# A nanobody against holo-[acyl-carrier-protein] synthase

The target, holo-[acyl-carrier-protein] synthase from Ramlibacter: MHSENLINALSNGLALAGAKVVGLGIDIVHIPRIEESIRRVGVRFEQRMFTPAEAAYARGVPGQQAERLAARFAAKEAAIKALSLSEVGVDWRDIEVVRHDDGACSLALHGKALEAARARGVARALVCLSHDGDYAAAVVAVVSDTAEQEGS

The starting nanobody (VHH): EVQLQASGGGFVQPGGSLRLSCAASGYTGDIKAMGWFRQAPGKEREFVSAISIRGPASTYYADSVKGRFTISRDNSKNTVYLQMNSLRAEDTATYYCAPSLGRDLRIDIDLVEYWGQGTQVTVSS

In silico complex, binder last:
């Protein structure tokens, strides 16, 4: 199966629900590398890379800070790929992982990241996080509303 | 372990050109981008330009240097270059290179993990 065929299949399923996938990104992060960044940069790593809510969640269980930050870093990296943001000059905190009470995560975009997403017709950003062993991973999909365009 | 060596600075007249090099050694496998910063005497260090290390080359420039400076890379040598043309007196500074583990090419100075020795660029009439 060609990767374009997979994207088309996802888009067709989402179109029935009134949405279309217009970008997709994945990133995998070696958790010890994040431990090194925490050590080398110190408190600025949290302050400049993560929102207060993301940083607070990461500190919430002793011994899990690097793992939790690595997952959020992977999500931001995946979003940069999905939205082609490398040359936009976004703030890292404009790509925010929001954890809900049921443990599910969503992706909130702010500032230049939100502006770039809107320029591409993106209605929502979806995120999935995972970790295993020394690695954290995230997948980001950005979707548009297709029902309005087809209805006109 | 990662060591960055910036070189190629010098003394040049306004309108002249210089080419800076930044050679990386040690473990570099998790670096996603390399950037140039500069610091004039009495001023804060500021971002100049960055280039992606992986995939097709992507670049980003500060507004003050766009159109005059060109960043490039040679991944086989783990080296990034800054071609500086149409130099002005306000380009006088110590130039530093810095790695980034992230893909955003506007490298945040507060997230830089390593600062090495810089290379001096002096533009004088």
């Amino acid at each position: 199966m060609h990767s374009e065929n997979l994207i088309n299949a996802l888009s067709n399923g989402l179109a029935l629900a009134g949405a279309k996938v217009v970008g997709l990104g994945i990133d995998i992060v070696h958790i010890p590398r994040i431990e090194e960044s925490i050590r080398r940069v110190g408190v600025r790593f949290e302050q400049r890379m993560f929102t207060p809510a993301e940083a607070a969640y990461a500190r919430g269980v002793p011994g899990q800070q690097a793992e939790r930050l690595a997952a959020r870093f992977a999500a931001k990296e995946a979003a940069i790929k999905a939205l082609s943001l490398s040359e936009v000059g976004v703030d890292w905190r404009d790509i925010e992982v929001v954890r809900h009470d049921d443990g599910a995560c969503s992706l909130a975009l702010h500032g230049k990241a939100l502006e770039a997403a809107r320029a591409r017709g993106v209605a929502r950003a979806l995120v999935c996080l995972s970790h295993d062993g020394d690695y954290a991973a995230a997948v980001v999909a950005v979707v548009s509303d297709t029902a309005e365009q087809e209805g006109s | 372990e990662v060591q960055l060596q910036a070189s190629g600075g010098g003394f040049v007249q306004p309108g002249g050109s210089l080419r800076l090099s930044c050679a990386a050694s040690g473990y570099t496998g998790d670096i996603k981008a390399m950037g140039w910063f500069r610091q004039a005497p009495g001023k804060e260090r500021e971002f100049v330009s960055a280039i992606s290390i992986r995939g097709p080359a992507s670049t980003y420039y500060a507004d003050s240097v766009k159109g005059r400076f060109t960043i490039s890379r040679d991944n086989s040598k783990n080296t990034v270059y800054l071609q500086m043309n149409s130099l002005r007196a306000e380009d006088t500074a110590t130039y530093y290179c810095a790695p980034s583990l992230g893909r955003d090419l506007r490298i945040d100075i507060d997230l830089v993990e390593y600062w090495g020795q810089g290379t001096q660029v002096t533009v004088s009439s």

The site on the target combines a helical surface rich in arginine (R33, R40, R44, R48), a hydrophobic patch (F45, M49, F73, W92) near E77, and a loop from S86 to D91. The binder meets it mainly through CDR3, where every replacement below lies. Numbering is sequential along each chain and follows no antibody scheme.

All structures and outcomes here are computed predictions, with nothing measured in a laboratory. Each variant is made from, and compared with, the best design so far, called the reference.

## D to L at position 108

Binder D108 forms a salt bridge with target R48. With leucine here, the variant ranks far lower than the starting design, and the model cannot place it reliably. Leucine is similar in size but uncharged, so the lost ion pair is the likely cause.

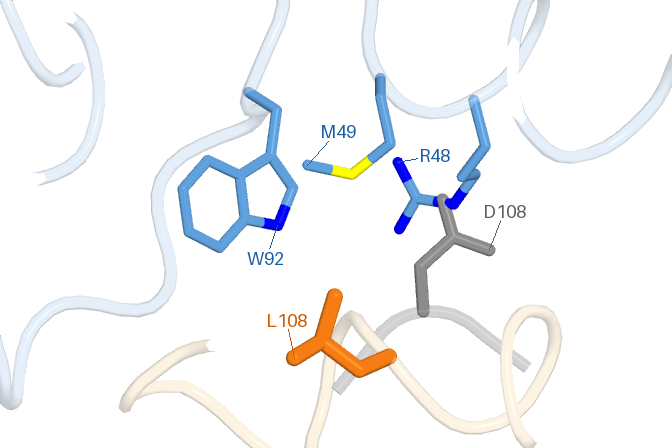
D to L at position 108, with the old side chain in gray, the new one in orange, and target R48, M49 and W92 in blue. Here and below, any dashes link polar atoms that lie close in one sampled model; some don't hold up in repeat predictions, and the text doesn't count them.

## L to I at position 105

Binder L105 rests against target S86, and their backbones share a hydrogen bond. Isoleucine is computed to be strongly unfavorable. It only grazes target S86 and E87, and both this position and binder R103 lose their backbone bonds to S86. Branching next to the main chain may keep the two loops from pairing closely.

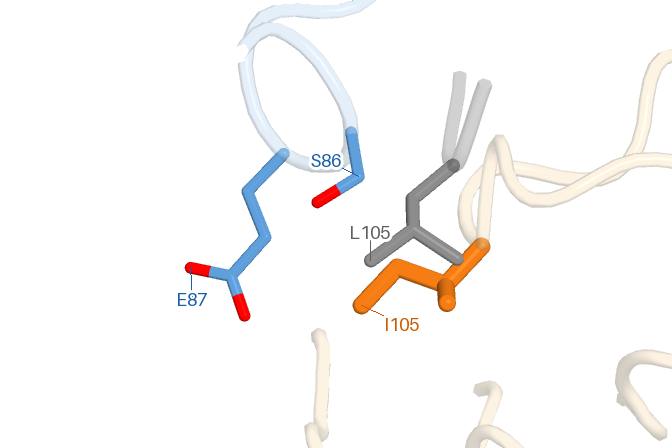
L to I at position 105, beside target S86 and E87.

## L to W at position 111

Binder L111 lies against target F45, R48 and M49. The tryptophan variant is expected to be a much weaker binder. No dependable structure of the complex emerges, but the indole ring is plausibly too large for the space that leucine fills.

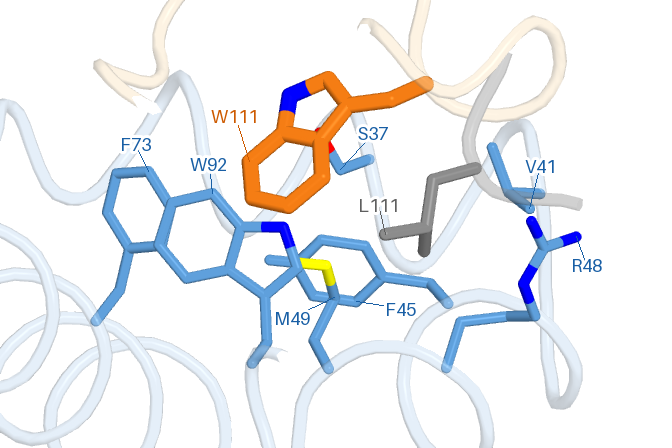
L to W at position 111, among target residues including F45, R48, M49 and W92.

## G to H at position 102

Binder G102 makes only glancing contact with target F73, E77 and W92. Histidine is expected to hurt. It packs against target M49, F73 and W92, but binder L101 loses contact with target F73, binder R103 its backbone bond to target S86, and binder D104 its packing with target V90. The added side chain seems to displace its neighbors.

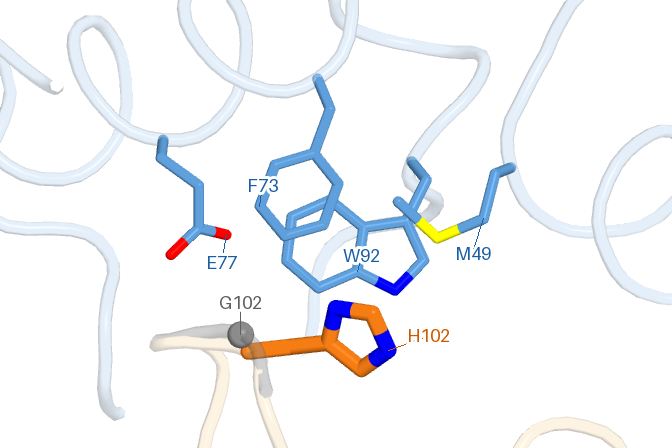
G to H at position 102, with target M49, F73, E77 and W92.

## D to W at position 108

Binder D108, the partner of target R48, now becomes tryptophan. By the model, this variant is far less likely to bind, and its placement is uncertain. An aromatic ring can stack on arginine, but here it apparently substitutes for the negative charge no better than leucine does.

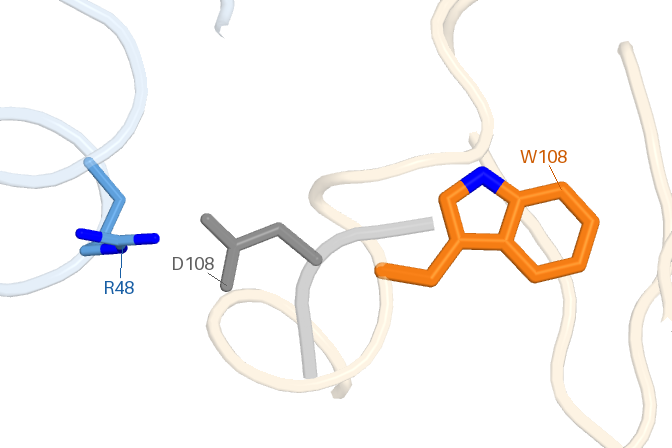
D to W at position 108, laid onto the reference pose beside target R48.

## L to F at position 101

Binder L101 touches target R33 and F73. Phenylalanine is computed to be favorable, and this variant becomes the reference. The ring keeps only the R33 contact, while binder D30 loses its salt bridge to target R33 and binder D104 its hydrogen bond to target V90. These losses do not explain the gain, though an aromatic face may suit arginine's flat, charged group better than leucine does.

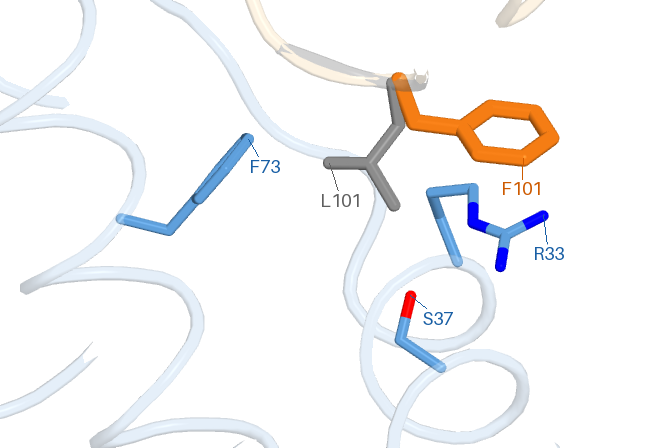
L to F at position 101, near target R33, S37 and F73.

## R to M at position 106

Binder R106 lies on target G89 and donates hydrogen bonds to the backbone of G89 and V90. The methionine variant ranks lower. It retains the packing without those bonds, and binder T59 loses its backbone bond to target E87. This loop probably prefers a partner with a polar, positive tip.

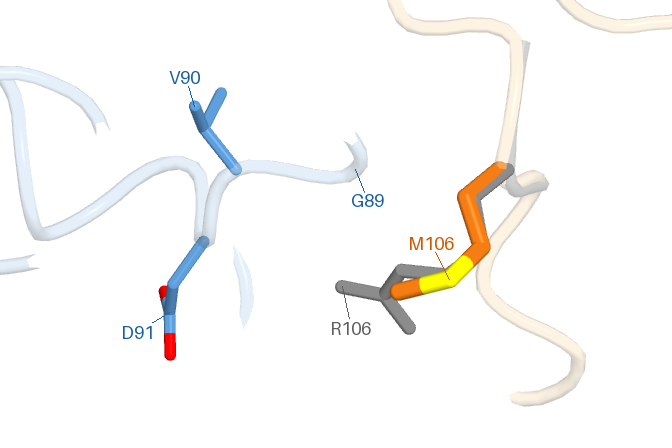
R to M at position 106, alongside target G89, V90 and D91.

## Y to D at position 114

In the reference, binder Y114 packs against target R40 and hydrogen-bonds to it. Aspartate is expected to hurt greatly, and the model finds no convincing arrangement of the complex. An acid could pair with arginine in principle, so the result suggests that tyrosine's reach or broad ring matters more than charge.

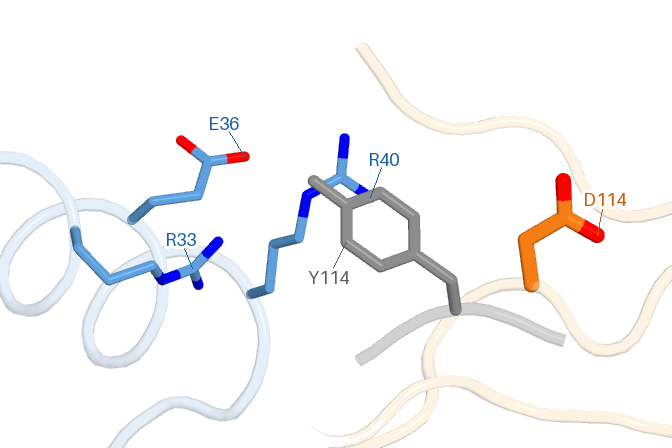
Y to D at position 114, laid onto the reference pose near target R33, E36 and R40.

## D to L at position 110

Binder D110 sits against target R44 and R48, forming a salt bridge with the latter. The leucine variant ranks about the same and is not kept. It touches both arginines without the bridge, which appears dispensable, perhaps because binder D108 also pairs with target R48.

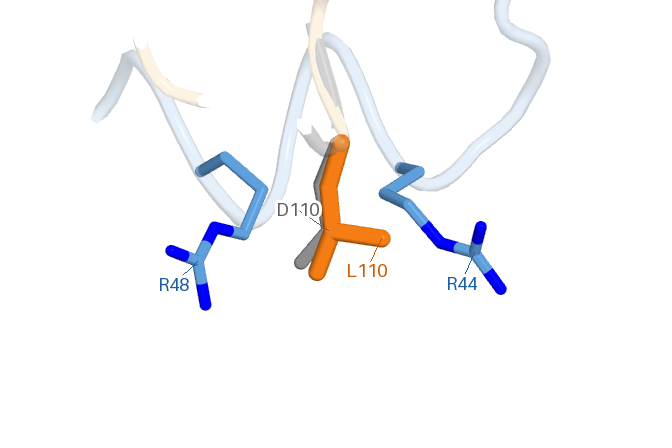
D to L at position 110, with target R44 and R48.

## L to T at position 111

Threonine replaces binder L111, which contacts target F45, R48 and M49. The change is computed to be roughly neutral, and leucine stays. Threonine loses F45 but keeps the other two, while binder D108 gains packing with target R48. The position seems to accept a smaller side chain more readily than a larger one.

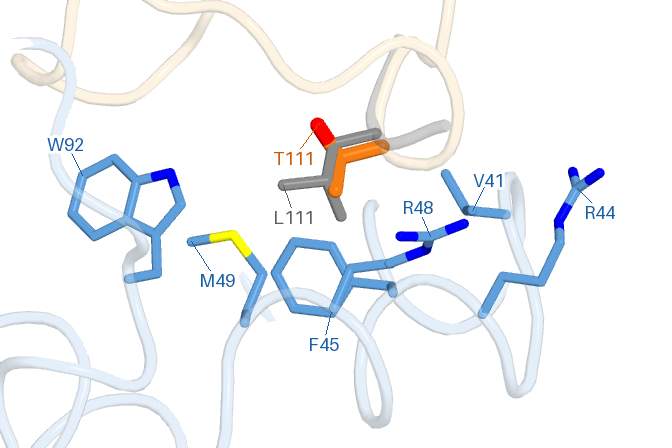
L to T at position 111, among target residues including F45, R48 and M49.

## D to E at position 110

Binder D110, in contact with target R44 and paired with R48, is lengthened by one carbon. Glutamate is expected neither to help nor to hurt, and is not adopted. Its salt bridge moves to target R44, where it also gains a backbone hydrogen bond. All three residues tried here pack against both arginines, which may be enough.

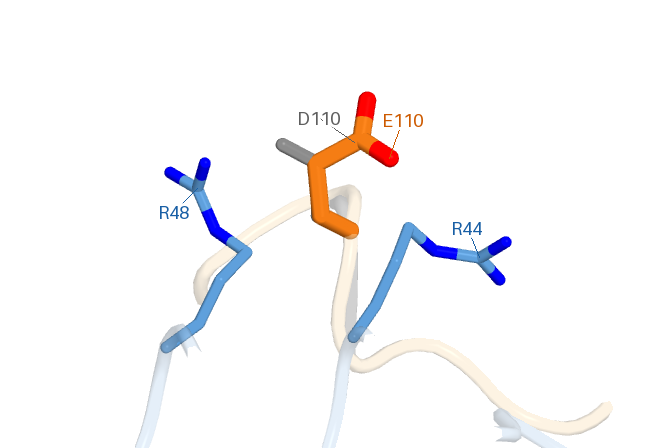
D to E at position 110, next to target R44 and R48.

## F to Y at position 101

Binder F101, resting on target R33, gains a hydroxyl group. The variant ranks about level with the reference, so phenylalanine remains. Tyrosine makes the same contact, consistent with the ring being the useful feature.

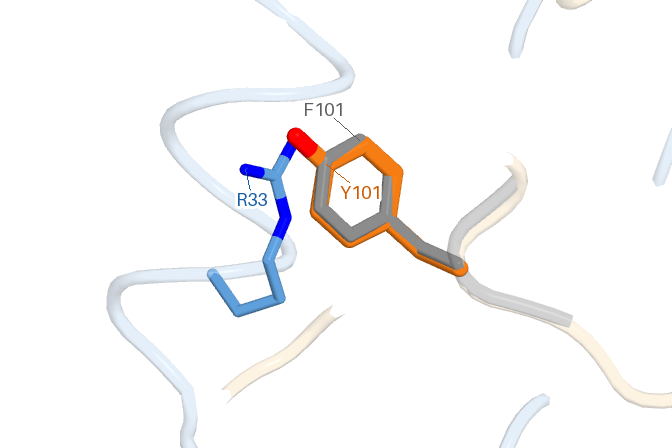
F to Y at position 101, beside target R33.

## G to D at position 102

Binder G102, just within reach of target F73, E77 and W92, becomes aspartate. The variant is expected to be a weaker binder. The new side chain packs against F73 and W92, while binder D104 loses contact with target G89 and binder R106 its bond to target V90. An acid near E77 may be awkward, but histidine also ranks lower, which points to limited room or a need for glycine's flexibility.

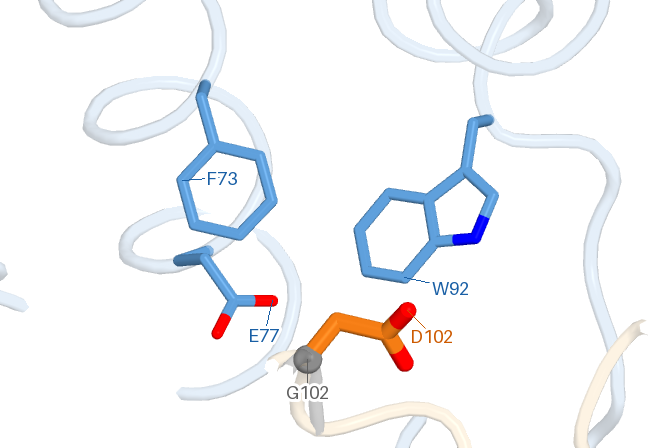
G to D at position 102, with target F73, E77 and W92.

## D to N at position 104

Binder D104 nestles against target G89, V90 and W92. With asparagine, the design is more likely to bind, by the model, and becomes the reference, carrying F101 with it. N104 packs only against W92 but hydrogen-bonds to the V90 backbone. Binder R106 gains a salt bridge to target D91, while binder K32 loses one to target E77. A neutral amide, able to donate a hydrogen bond, probably suits this partly hydrophobic spot better than an acid.

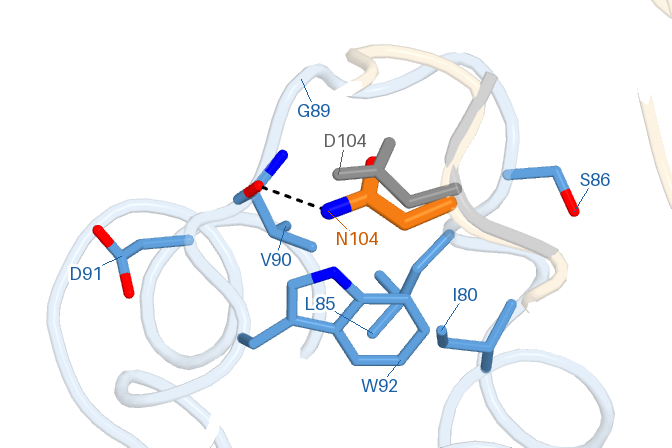
D to N at position 104, near target residues including G89, V90, D91 and W92.

## R to K at position 106

Binder R106 now pairs with target D91 as well as bonding to the G89 and V90 backbone. Lysine is computed to make little difference, and arginine is retained. Lysine keeps the G89 packing, loses the polar links and lies near the like charge of target K112. These contacts do not explain the tolerance, though the earlier methionine result suggests that positive charge itself counts.

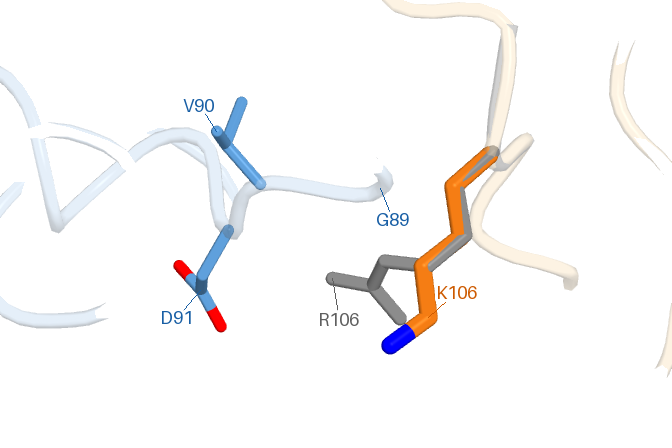
R to K at position 106, alongside target G89, V90 and D91.

## N to F at position 104

Binder N104 bonds to the backbone of target V90 and touches W92. The phenylalanine variant ranks lower. Its ring packs against target I80, L85, V90 and W92, but the hydrogen bond disappears, as does the bridge from binder R106 to target D91. Broader hydrophobic contact apparently cannot replace the fit of the small amide.

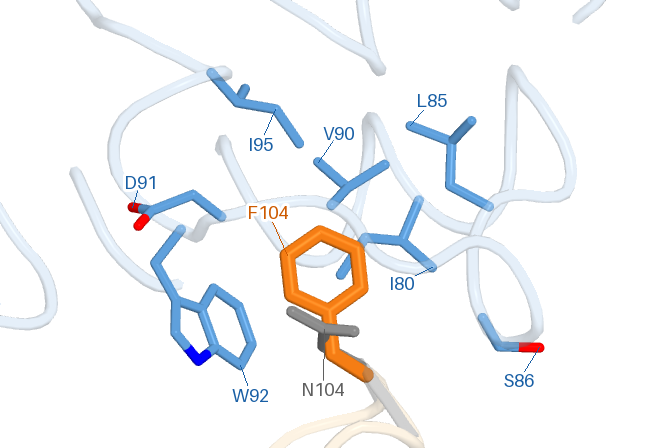
N to F at position 104, among target residues including I80, L85, V90 and W92.

## R to S at position 103

Binder R103 forms a salt bridge with target E77, makes backbone hydrogen bonds to E77 and S86, and lies against the positive target K81. The serine variant is about as likely to bind, by the model, and the reference stands. Serine keeps the backbone bond to E77 and adds a side-chain bond, while binder K32 regains its bridge to that residue. These gains, with less repulsion from K81, may offset the lost contacts.

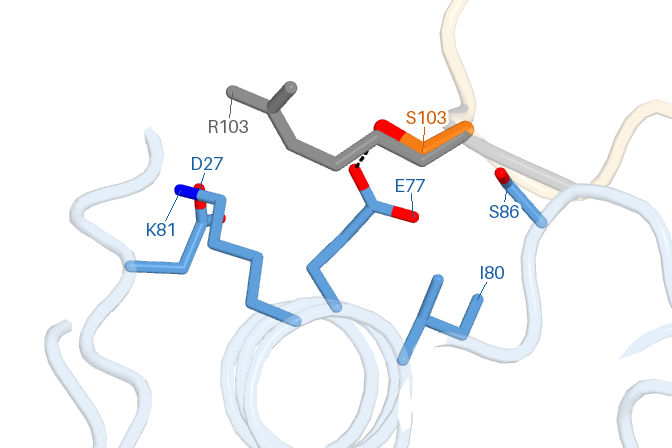
R to S at position 103, with target D27, E77, I80, K81 and S86.

## The final design

The best design carries L to F at position 101 and D to N at position 104. It ranks far higher than the start, and its interface is predicted with confidence.

Its sequence: EVQLQASGGGFVQPGGSLRLSCAASGYTGDIKAMGWFRQAPGKEREFVSAISIRGPASTYYADSVKGRFTISRDNSKNTVYLQMNSLRAEDTATYYCAPSFGRNLRIDIDLVEYWGQGTQVTVSS

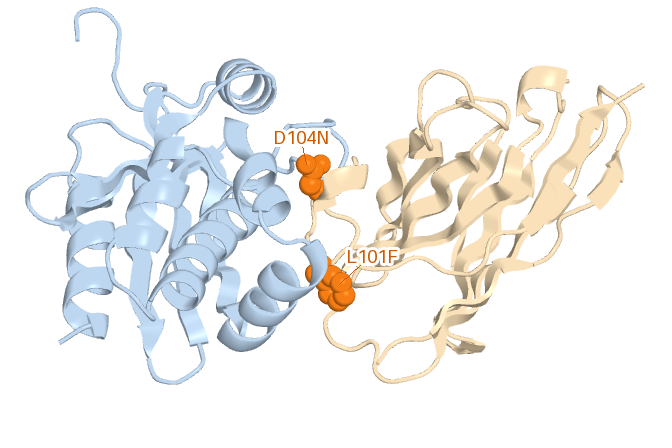
The whole final complex, with the target in pale blue, the binder in pale orange, and the side chains that differ from the start as orange spheres.

## What this target wants from a binder

Along the target's arginines, the predictions favor both rings and charge: phenylalanine or tyrosine at binder position 101 for R33, tyrosine at 114 for R40, and aspartate at 108 for R48. Along the target loop from S86 to D91, they favor residues that support backbone hydrogen bonding, with asparagine at binder position 104 and leucine at 105, followed by arginine or lysine at 106. Facing the hydrophobic patch, they favor glycine at 102 and a modest side chain, leucine or threonine, at 111. Positions 103 and 110 tolerate the replacements tried, despite their salt bridges.

The predictions argue against added bulk at 102, 104 or 111, isoleucine at 105, hydrophobic replacements for the charges at 106 and 108, and aspartate at 114. At this site, extra packing is not expected to help when it disturbs the neighboring contacts of CDR3.